User: How can a binder cover a site that runs from a partly hydrophobic helix to a sheet where aromatic rings lie among acidic side chains? The target is a DUF3426 domain-containing protein from a Porticoccaceae bacterium.

Target sequence: MKSVLEKVFHGALYGLGFGIIVGGIFYYLTNRLSNEAMSQFSTAPDAVEISSHRKLERDGKLLILGELKNTSDDDARGIWVTVDLYLDNEFVKQCEESVRGTLAPGESRNVEISCGGGCKNNPIVEHDTYEIFITSY

Starting binder: SLLQKLQQELAKNQKNVRIIEQKIEVTEKHLAKVRRNKAQAIESGSSEEIIQEAQNIEEKDERVLQELKDNLELLQTLVMQLKMMIAHIQS

A model of the two together, with the target as the first chain:
Amino acid sequence: MKSVLEKVFHGALYGLGFGIIVGGIFYYLTNRLSNEAMSQFSTAPDAVEISSHRKLERDGKLLILGELKNTSDDDARGIWVTVDLYLDNEFVKQCEESVRGTLAPGESRNVEISCGGGCKNNPIVEHDTYEIFITSY
Amino acid sequence: SLLQKLQQELAKNQKNVRIIEQKIEVTEKHLAKVRRNKAQAIESGSSEEIIQEAQNIEEKDERVLQELKDNLELLQTLVMQLKMMIAHIQS
Repeated sequence: MKSVLEKVFHGALYGLGFGIIVGGIFYYLTNRLSNEAMSQFSTAPDAVEISSHRKLERDGKLLILGELKNTSDDDARGIWVTVDLYLDNEFVKQCEESVRGTLAPGESRNVEISCGGGCKNNPIVEHDTYEIFITSY
Repeated sequence: SLLQKLQQELAKNQKNVRIIEQKIEVTEKHLAKVRRNKAQAIESGSSEEIIQEAQNIEEKDERVLQELKDNLELLQTLVMQLKMMIAHIQS
């Protein structure tokens, strides 16, 4: 009787130890896989807004200037700002610029998107309108 | 506690699923716009440079969309497994 109870106790203790180890490993692996899956995609699409923007031609360069604001409660990262240029409602060029680092909640930041000029191989294309939007990865 | 950690991880992954679903929707809308831009450029006889740029953008969006869909499947699997583990511990 005592030997059987001791074996049952040790078996239960090993079972608890195994369950804690397996559960801990499972937690760790789930956390790692989730973080890897979200590494480039952690920012919600509506987290960052373009609060203002304007076109500027300066020194033979075409620039789109924008102000971004993180209106979410989370850090925003992996932010790209994209500009589509149009002539007579036909697409002629896309420009884009990455926003370095992280925008803290409520932070505003200026971004400058280069859309041509400044060298022979990238002239300013003829256009009459533009569309600007956030592409966050 | 292990249970608290698993519950926190479940909530995190459920939020991540929602984020990825939103990104898929946005990417699908942008891909539709890019495809219209490309089709219009071809129909209008735009330069090869313009058509190729639209094609390159389309291909990038298709790669991003596939990566998002693959990550969604993974995250949904993690959510299911977390729910099962939590239920087992609470039984």

Expert: It has to cover the nonpolar patches while giving nearby polar groups partners. This 91-residue minibinder lays two helices along the site, from target Phe26 and Tyr27, past Met38 and Phe41, to Phe91 on the sheet. All structures and binding effects here are computed predictions, not measurements. Each variant is compared with the parent, the best design so far.

User: What does I19Q+I57E do?

Expert: It ranks far worse, so the parent stays. Binder Ile19 originally rests against target Met38 and Ala44, and binder Ile57 against target Phe91 and Gln94. The variant cannot be placed reliably, so its contacts are unknown. Polar groups probably suit these largely nonpolar patches poorly, but the two effects cannot be separated.

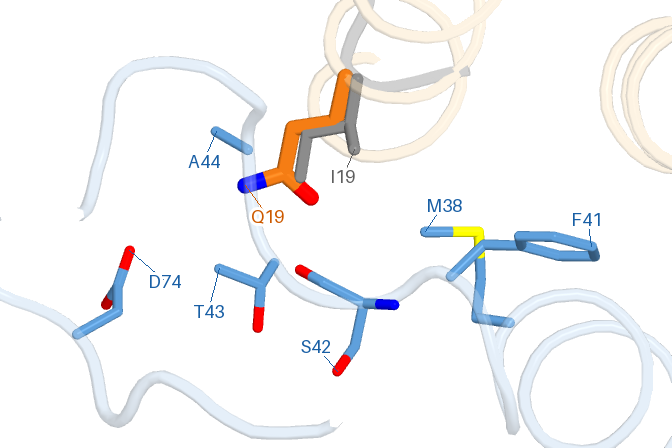
I19Q overlaid on the parent's pose near target Met38 and Ala44, with the old side chain gray, the new one orange and target residues blue. Throughout, dashed lines are the polar contacts of just the one model drawn; a bond that most other predictions lack is treated as absent in the text.

User: What about I57V?

Expert: Predicted binding is about the same, and the parent keeps isoleucine. Valine, one carbon smaller, still meets target Gln94 but no longer reaches Phe91, while binder Lys60 gains a hydrogen bond to that glutamine. Position 57's contact with the ring appears dispensable.

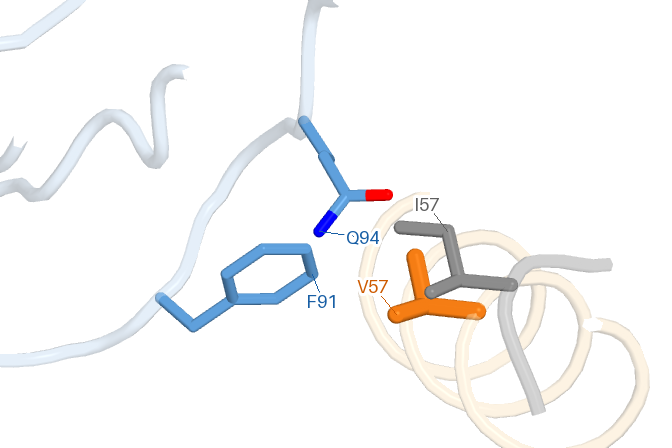
I57V beside target Phe91 and Gln94.

User: How does L2F+E9P fare?

Expert: It comes out level and is not kept. Binder Leu2 touches target Gly23, whereas phenylalanine finds no lasting partner. Proline at binder position 9 retains contact with target Tyr27 but gives up Thr30 and the hydrogen bonds to Asn31. Since proline usually disturbs helices, this end of the binder may contribute little.

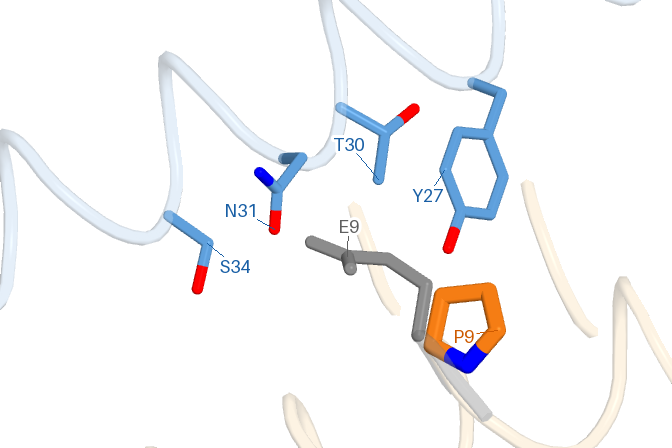
E9P near target Tyr27, Thr30 and Asn31.

User: And I20P+K33R?

Expert: The modelled interaction gets much weaker, and both are dropped. Binder Ile20 lies against target Met38 and Phe41, and proline holds neither. Binder Lys33 forms salt bridges with target Asp84 and Glu131; arginine keeps the latter and touches target Phe133. A proline in mid-helix, removing both hydrophobic cover and a backbone hydrogen bond, is the likelier cause, though it is not tested alone.

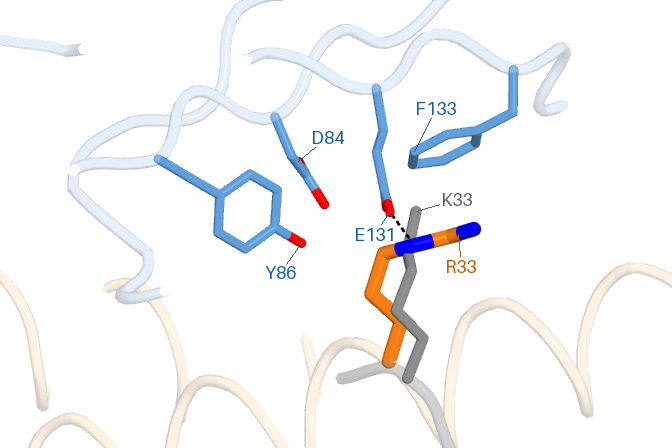
K33R among target Asp84, Glu131 and Phe133.

User: What happens with E53L?

Expert: The ranking hardly moves, so the parent stands. Like the glutamate, leucine leans on target Phe91, but it exchanges a hydrogen bond to the backbone of target Gln94 for contact with Lys93. The added packing may offset the lost bond.

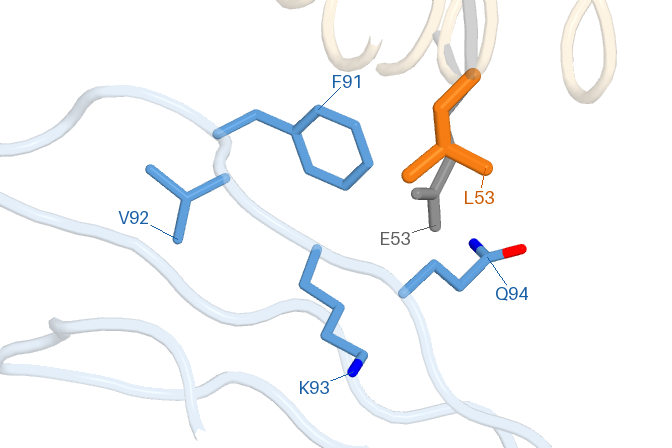
E53L beside target Phe91, Lys93 and Gln94.

User: Does M85F change anything?

Expert: It is predicted to bind about as well, and methionine stays. Both side chains meet target Phe26, and the ring also reaches target Gly23. Extra coverage at this end brings no evident benefit.

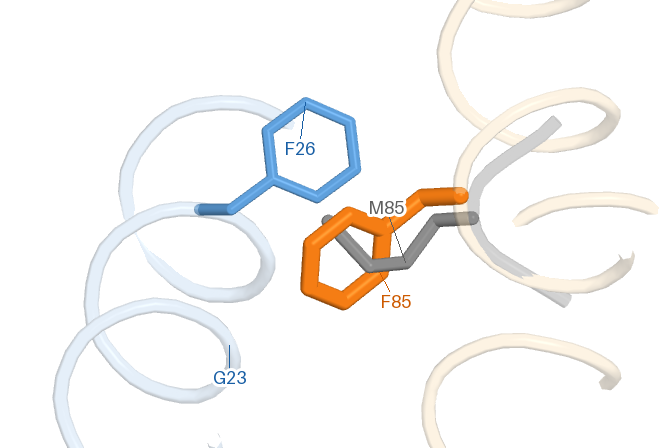
M85F near target Gly23 and Phe26.

User: What about I19N?

Expert: This variant is predicted to bind more weakly and is set aside. Where isoleucine covers target Met38 and Ala44, asparagine only grazes Ala44 and Pro45. Binder Val26 also loses target Pro45. This single substitution suggests that position 19 needs nonpolar bulk, consistent with the earlier variant containing I19Q.

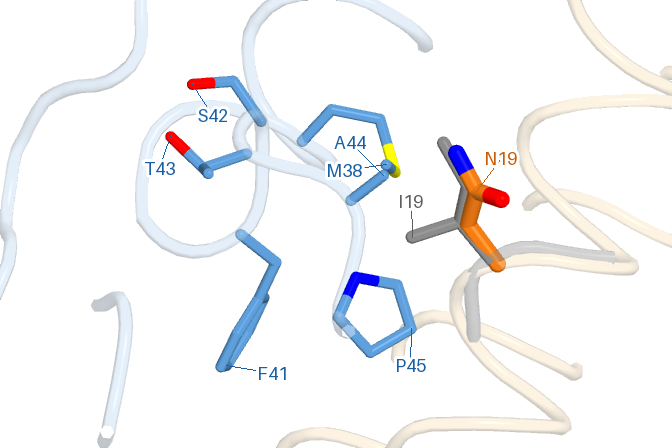
I19N near target Met38, Ala44 and Pro45.

User: How does I20F compare?

Expert: It ranks alongside the parent, which stays. Phenylalanine preserves isoleucine's contacts with target Met38 and Phe41, so there seems to be room for a ring. Elsewhere, binder Leu74 gains contact with the target helix, while binder Leu2, Lys5 and Leu6 lose contacts there.

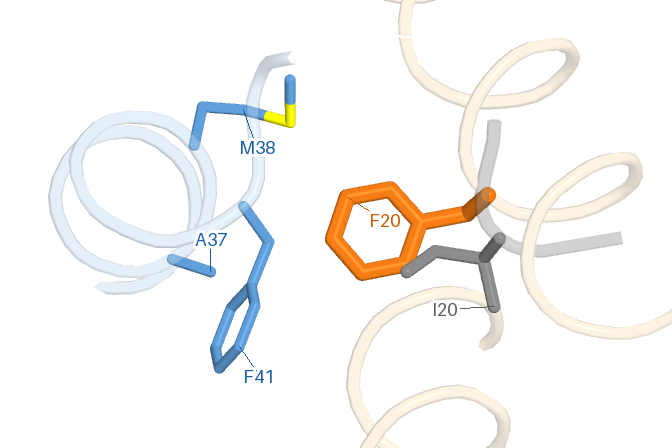
I20F against target Met38 and Phe41.

User: And I20M?

Expert: The prediction is essentially unchanged, and isoleucine remains. Flexible methionine covers the same target residues, Met38 and Phe41. Binder position 20 apparently accepts sizeable hydrophobic side chains of quite different shapes.

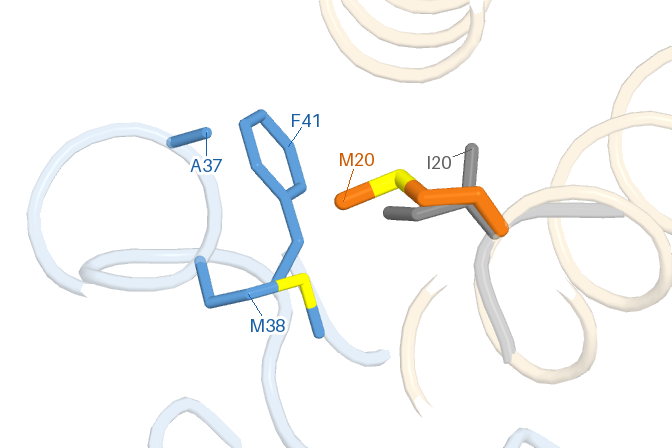
I20M against target Met38 and Phe41.

User: What does N13Q+L74H do?

Expert: It comes out behind in the prediction and is dropped. Binder Asn13 only brushes target Thr30 and Ser34, while the longer glutamine hydrogen-bonds to target Asn31. Binder position 74 skims the target helix around Leu33 as either leucine or histidine. Contacts near the binder's N-terminus disappear, but I20F loses those without penalty, so the contacts do not explain this result.

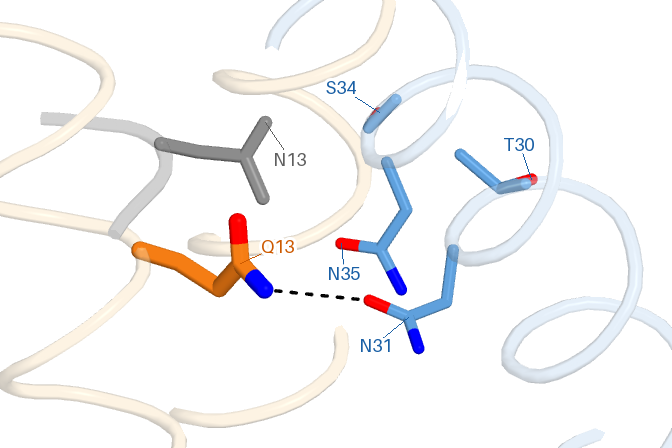
N13Q near target Thr30, Asn31 and Ser34.

User: What happens with A54L?

Expert: The modelled interaction gets stronger, and this variant becomes the parent. Alanine already touches target Phe91, and the larger leucine probably shields more of that ring from water. Binder Lys60 also gains contact with target Tyr137, and binder Asn37 a hydrogen bond to target Tyr86. That bond appears with E53L too, so it is unlikely to explain the gain alone.

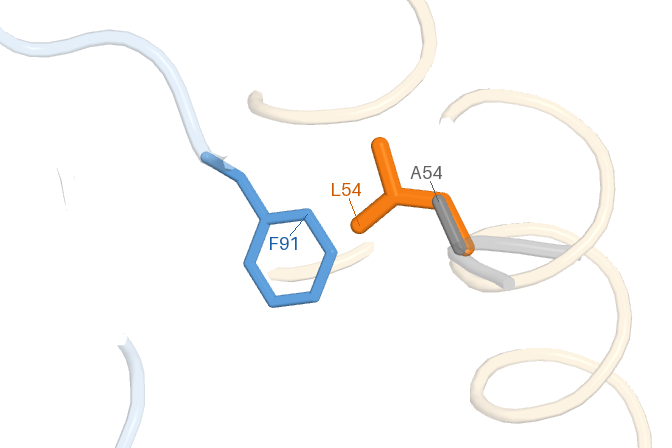
A54L beside target Phe91.

User: How does K23N+D61H fare?

Expert: It is predicted to bind more tightly, and both substitutions join A54L in the parent. Asparagine keeps lysine's hydrogen bonds to the target's Thr43 backbone and Ser136, while giving up its packing against target Phe41 and Pro45. Binder Asp61 has no consistent partner, whereas histidine lies against target Tyr137 and hydrogen-bonds to it. Binder Val64 also gains target Phe41. Histidine's polar ring plausibly suits tyrosine, but neither substitution can take the credit alone.

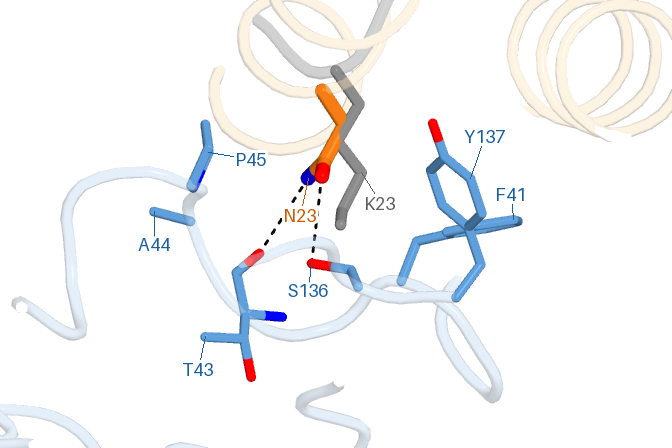
K23N near target Phe41, Thr43 and Ser136.

User: What about E9Q+N37D?

Expert: It ties with the new parent and is not adopted. In that parent, binder Glu9 hydrogen-bonds to target Asn31 and Ser34; glutamine bonds to the target's Tyr27 backbone instead. Aspartate at binder position 37 preserves asparagine's contacts with target Tyr86 and Phe91 but brings negative charge near target Asp84. New hydrogen bonds elsewhere, including binder Lys33 to target Tyr86, may balance the repulsion.

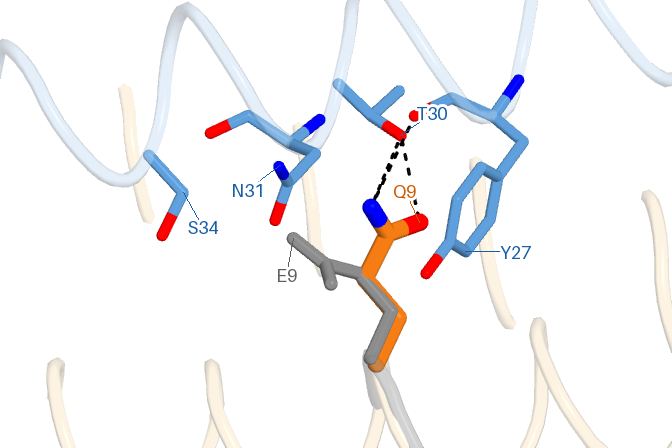
E9Q near target Tyr27, Asn31 and Ser34.

User: And K5L+K12F?

Expert: Modelled binding holds steady, leaving the parent in place. Leucine touches target Tyr27 just as binder Lys5 does. Phenylalanine cannot make binder Lys12's hydrogen bonds to target Ser34 and Asn35, and only skims that polar stretch. Those bonds may be worth little because water competes for them.

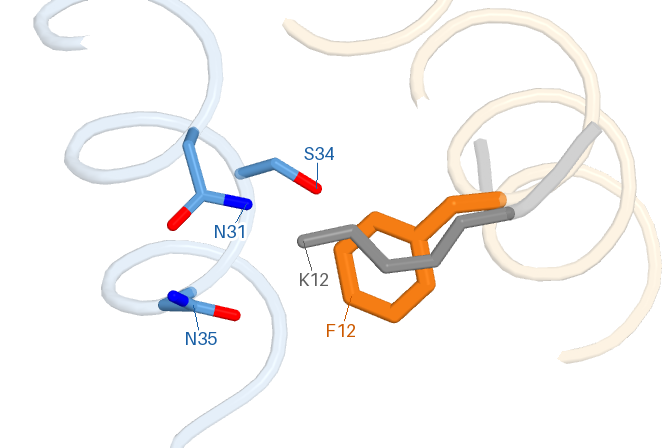
K12F near target Asn31, Ser34 and Asn35.

User: How does S44N+E67Q compare?

Expert: It ranks neither better nor worse, and is not kept. Asparagine retains serine's hydrogen bond to target Glu90 and adds packing there, while binder Ser46 loses its bond to that residue. Binder Glu67 rests on target Phe41, which glutamine merely brushes. These polar exchanges seem tolerated.

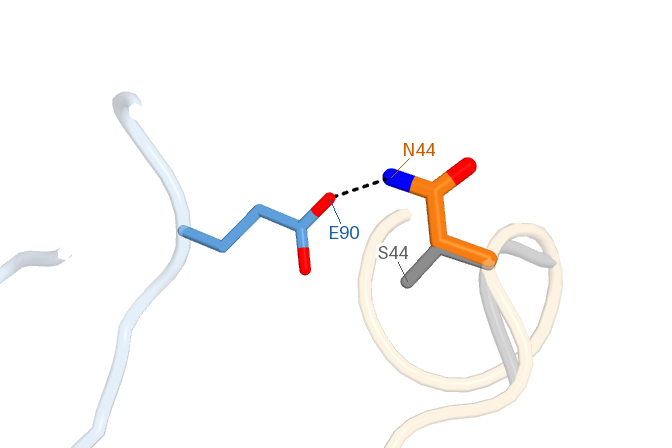
S44N beside target Glu90.

User: What does L68A do?

Expert: Predicted affinity stays about the same, and leucine is retained. Even alanine touches target Phe41, and binder Asn23 gains contact with that ring as binder Glu67 loses it. Neighboring side chains may make up for the missing bulk.

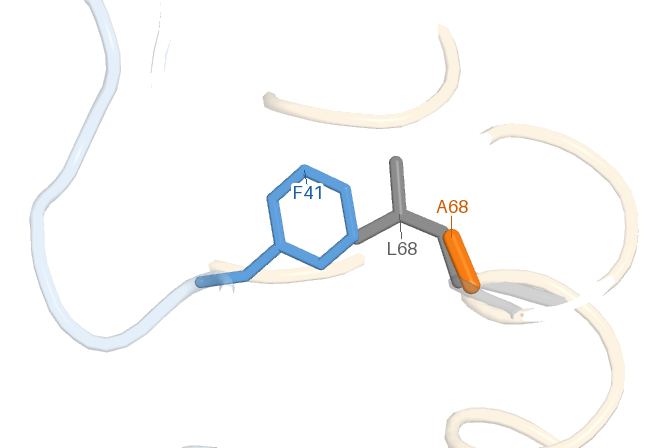
L68A beside target Phe41.

User: What about E53R+L54K?

Expert: It falls far behind in the prediction and is discarded. Arginine loses glutamate's hold on target Phe91 and the Gln94 backbone. Lysine hydrogen-bonds to the backbone of target Phe91 in place of leucine's nonpolar contact. Binder Asn37, Gln40 and Ser44 also lose hydrogen bonds to target Tyr86, Asn89 and Glu90, respectively. Uncovering the ring and adding positive charge near target Lys93 could both hurt, though each substitution's share is unknown.

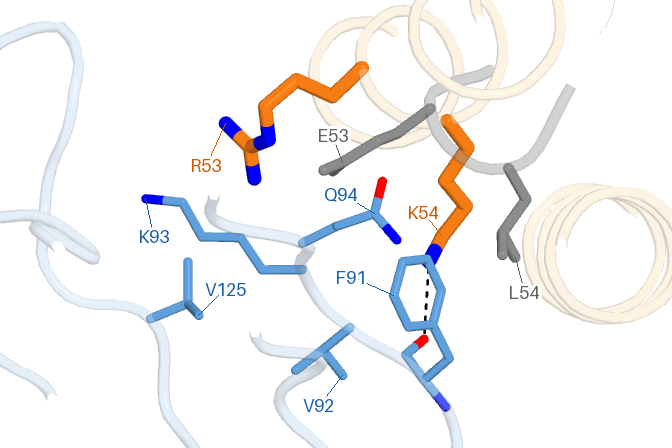
E53R+L54K near target Phe91, Lys93 and Gln94.

User: How does L6P+L82M fare?

Expert: There is no clear change in rank, so the parent stays. Binder Leu6 meets target Phe26 and Tyr27, and binder Leu82 meets target Phe26 and Thr30; neither replacement settles against the target. Again, this end of the interface appears to matter little.

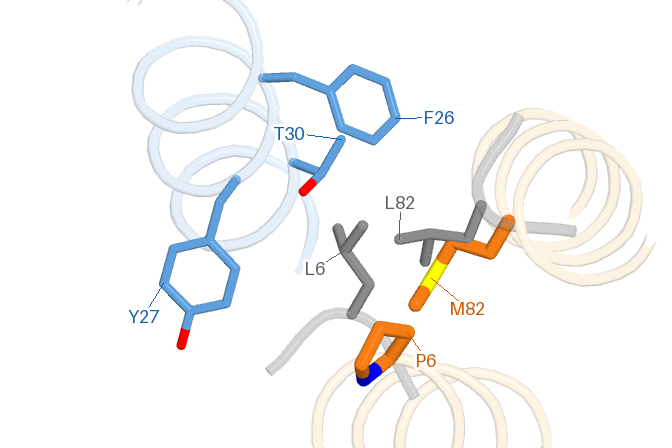
L6P+L82M near target Phe26, Tyr27 and Thr30.

User: And E9G+H30G?

Expert: The pair is predicted to bind worse and is not kept. The glycines lose binder Glu9's hydrogen bonds to target Asn31 and Ser34, and binder His30's contacts with target Phe133 and Thr135. Binder His61 also lets go of target Tyr137. Since position 9 tolerates proline and glutamine, H30G is the likelier cause, although either glycine could loosen the helix.

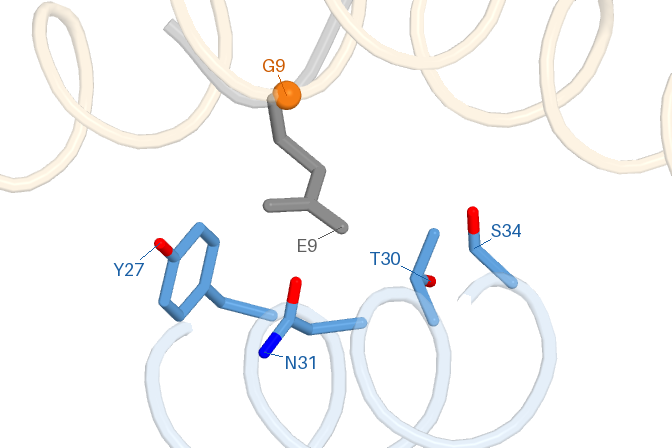
E9G near target Asn31 and Ser34.

User: Which design ranks best overall?

Expert: The one carrying K23N+A54L+D61H. It is predicted to bind far better than the starting binder, and its interface is modelled with confidence.

Final binder: SLLQKLQQELAKNQKNVRIIEQNIEVTEKHLAKVRRNKAQAIESGSSEEIIQELQNIEEKHERVLQELKDNLELLQTLVMQLKMMIAHIQS

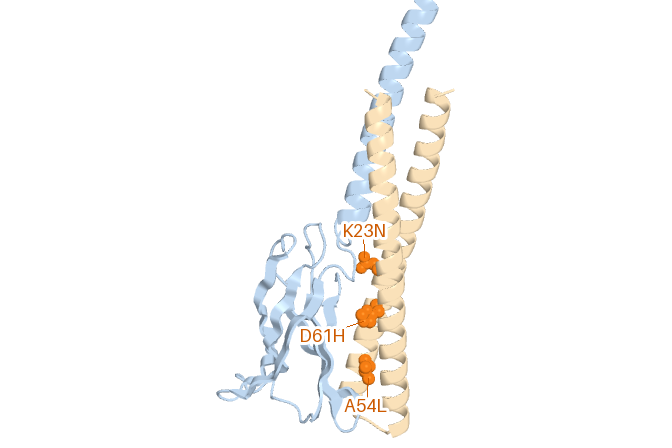
The final complex, with the target pale blue, the binder pale orange and the side chains that differ from the start as orange spheres.

User: What does this target want from a binder?

Expert: The predictions favor hydrophobic cover in the middle of the site and on the sheet. That means isoleucine at binder position 19 over target Met38 and Ala44; isoleucine, methionine or phenylalanine at 20 against target Met38 and Phe41; and leucine at 54 on target Phe91. They also favor binder Asn23 and His61 together, hydrogen-bonding to target Thr43, Ser136 and Tyr137. Binder His30 against target Phe133, and binder Lys33 between target Asp84 and Glu131, seem worth keeping, though that evidence comes from paired substitutions.

The predictions disfavor polar side chains at binder position 19, and variants with proline at 20, glycines at 9 and 30, positive charges at both 53 and 54, or N13Q+L74H. They are largely indifferent to changes facing target Phe26 and Tyr27, so they favor attention to the surfaces around target Met38, Phe91 and Tyr137.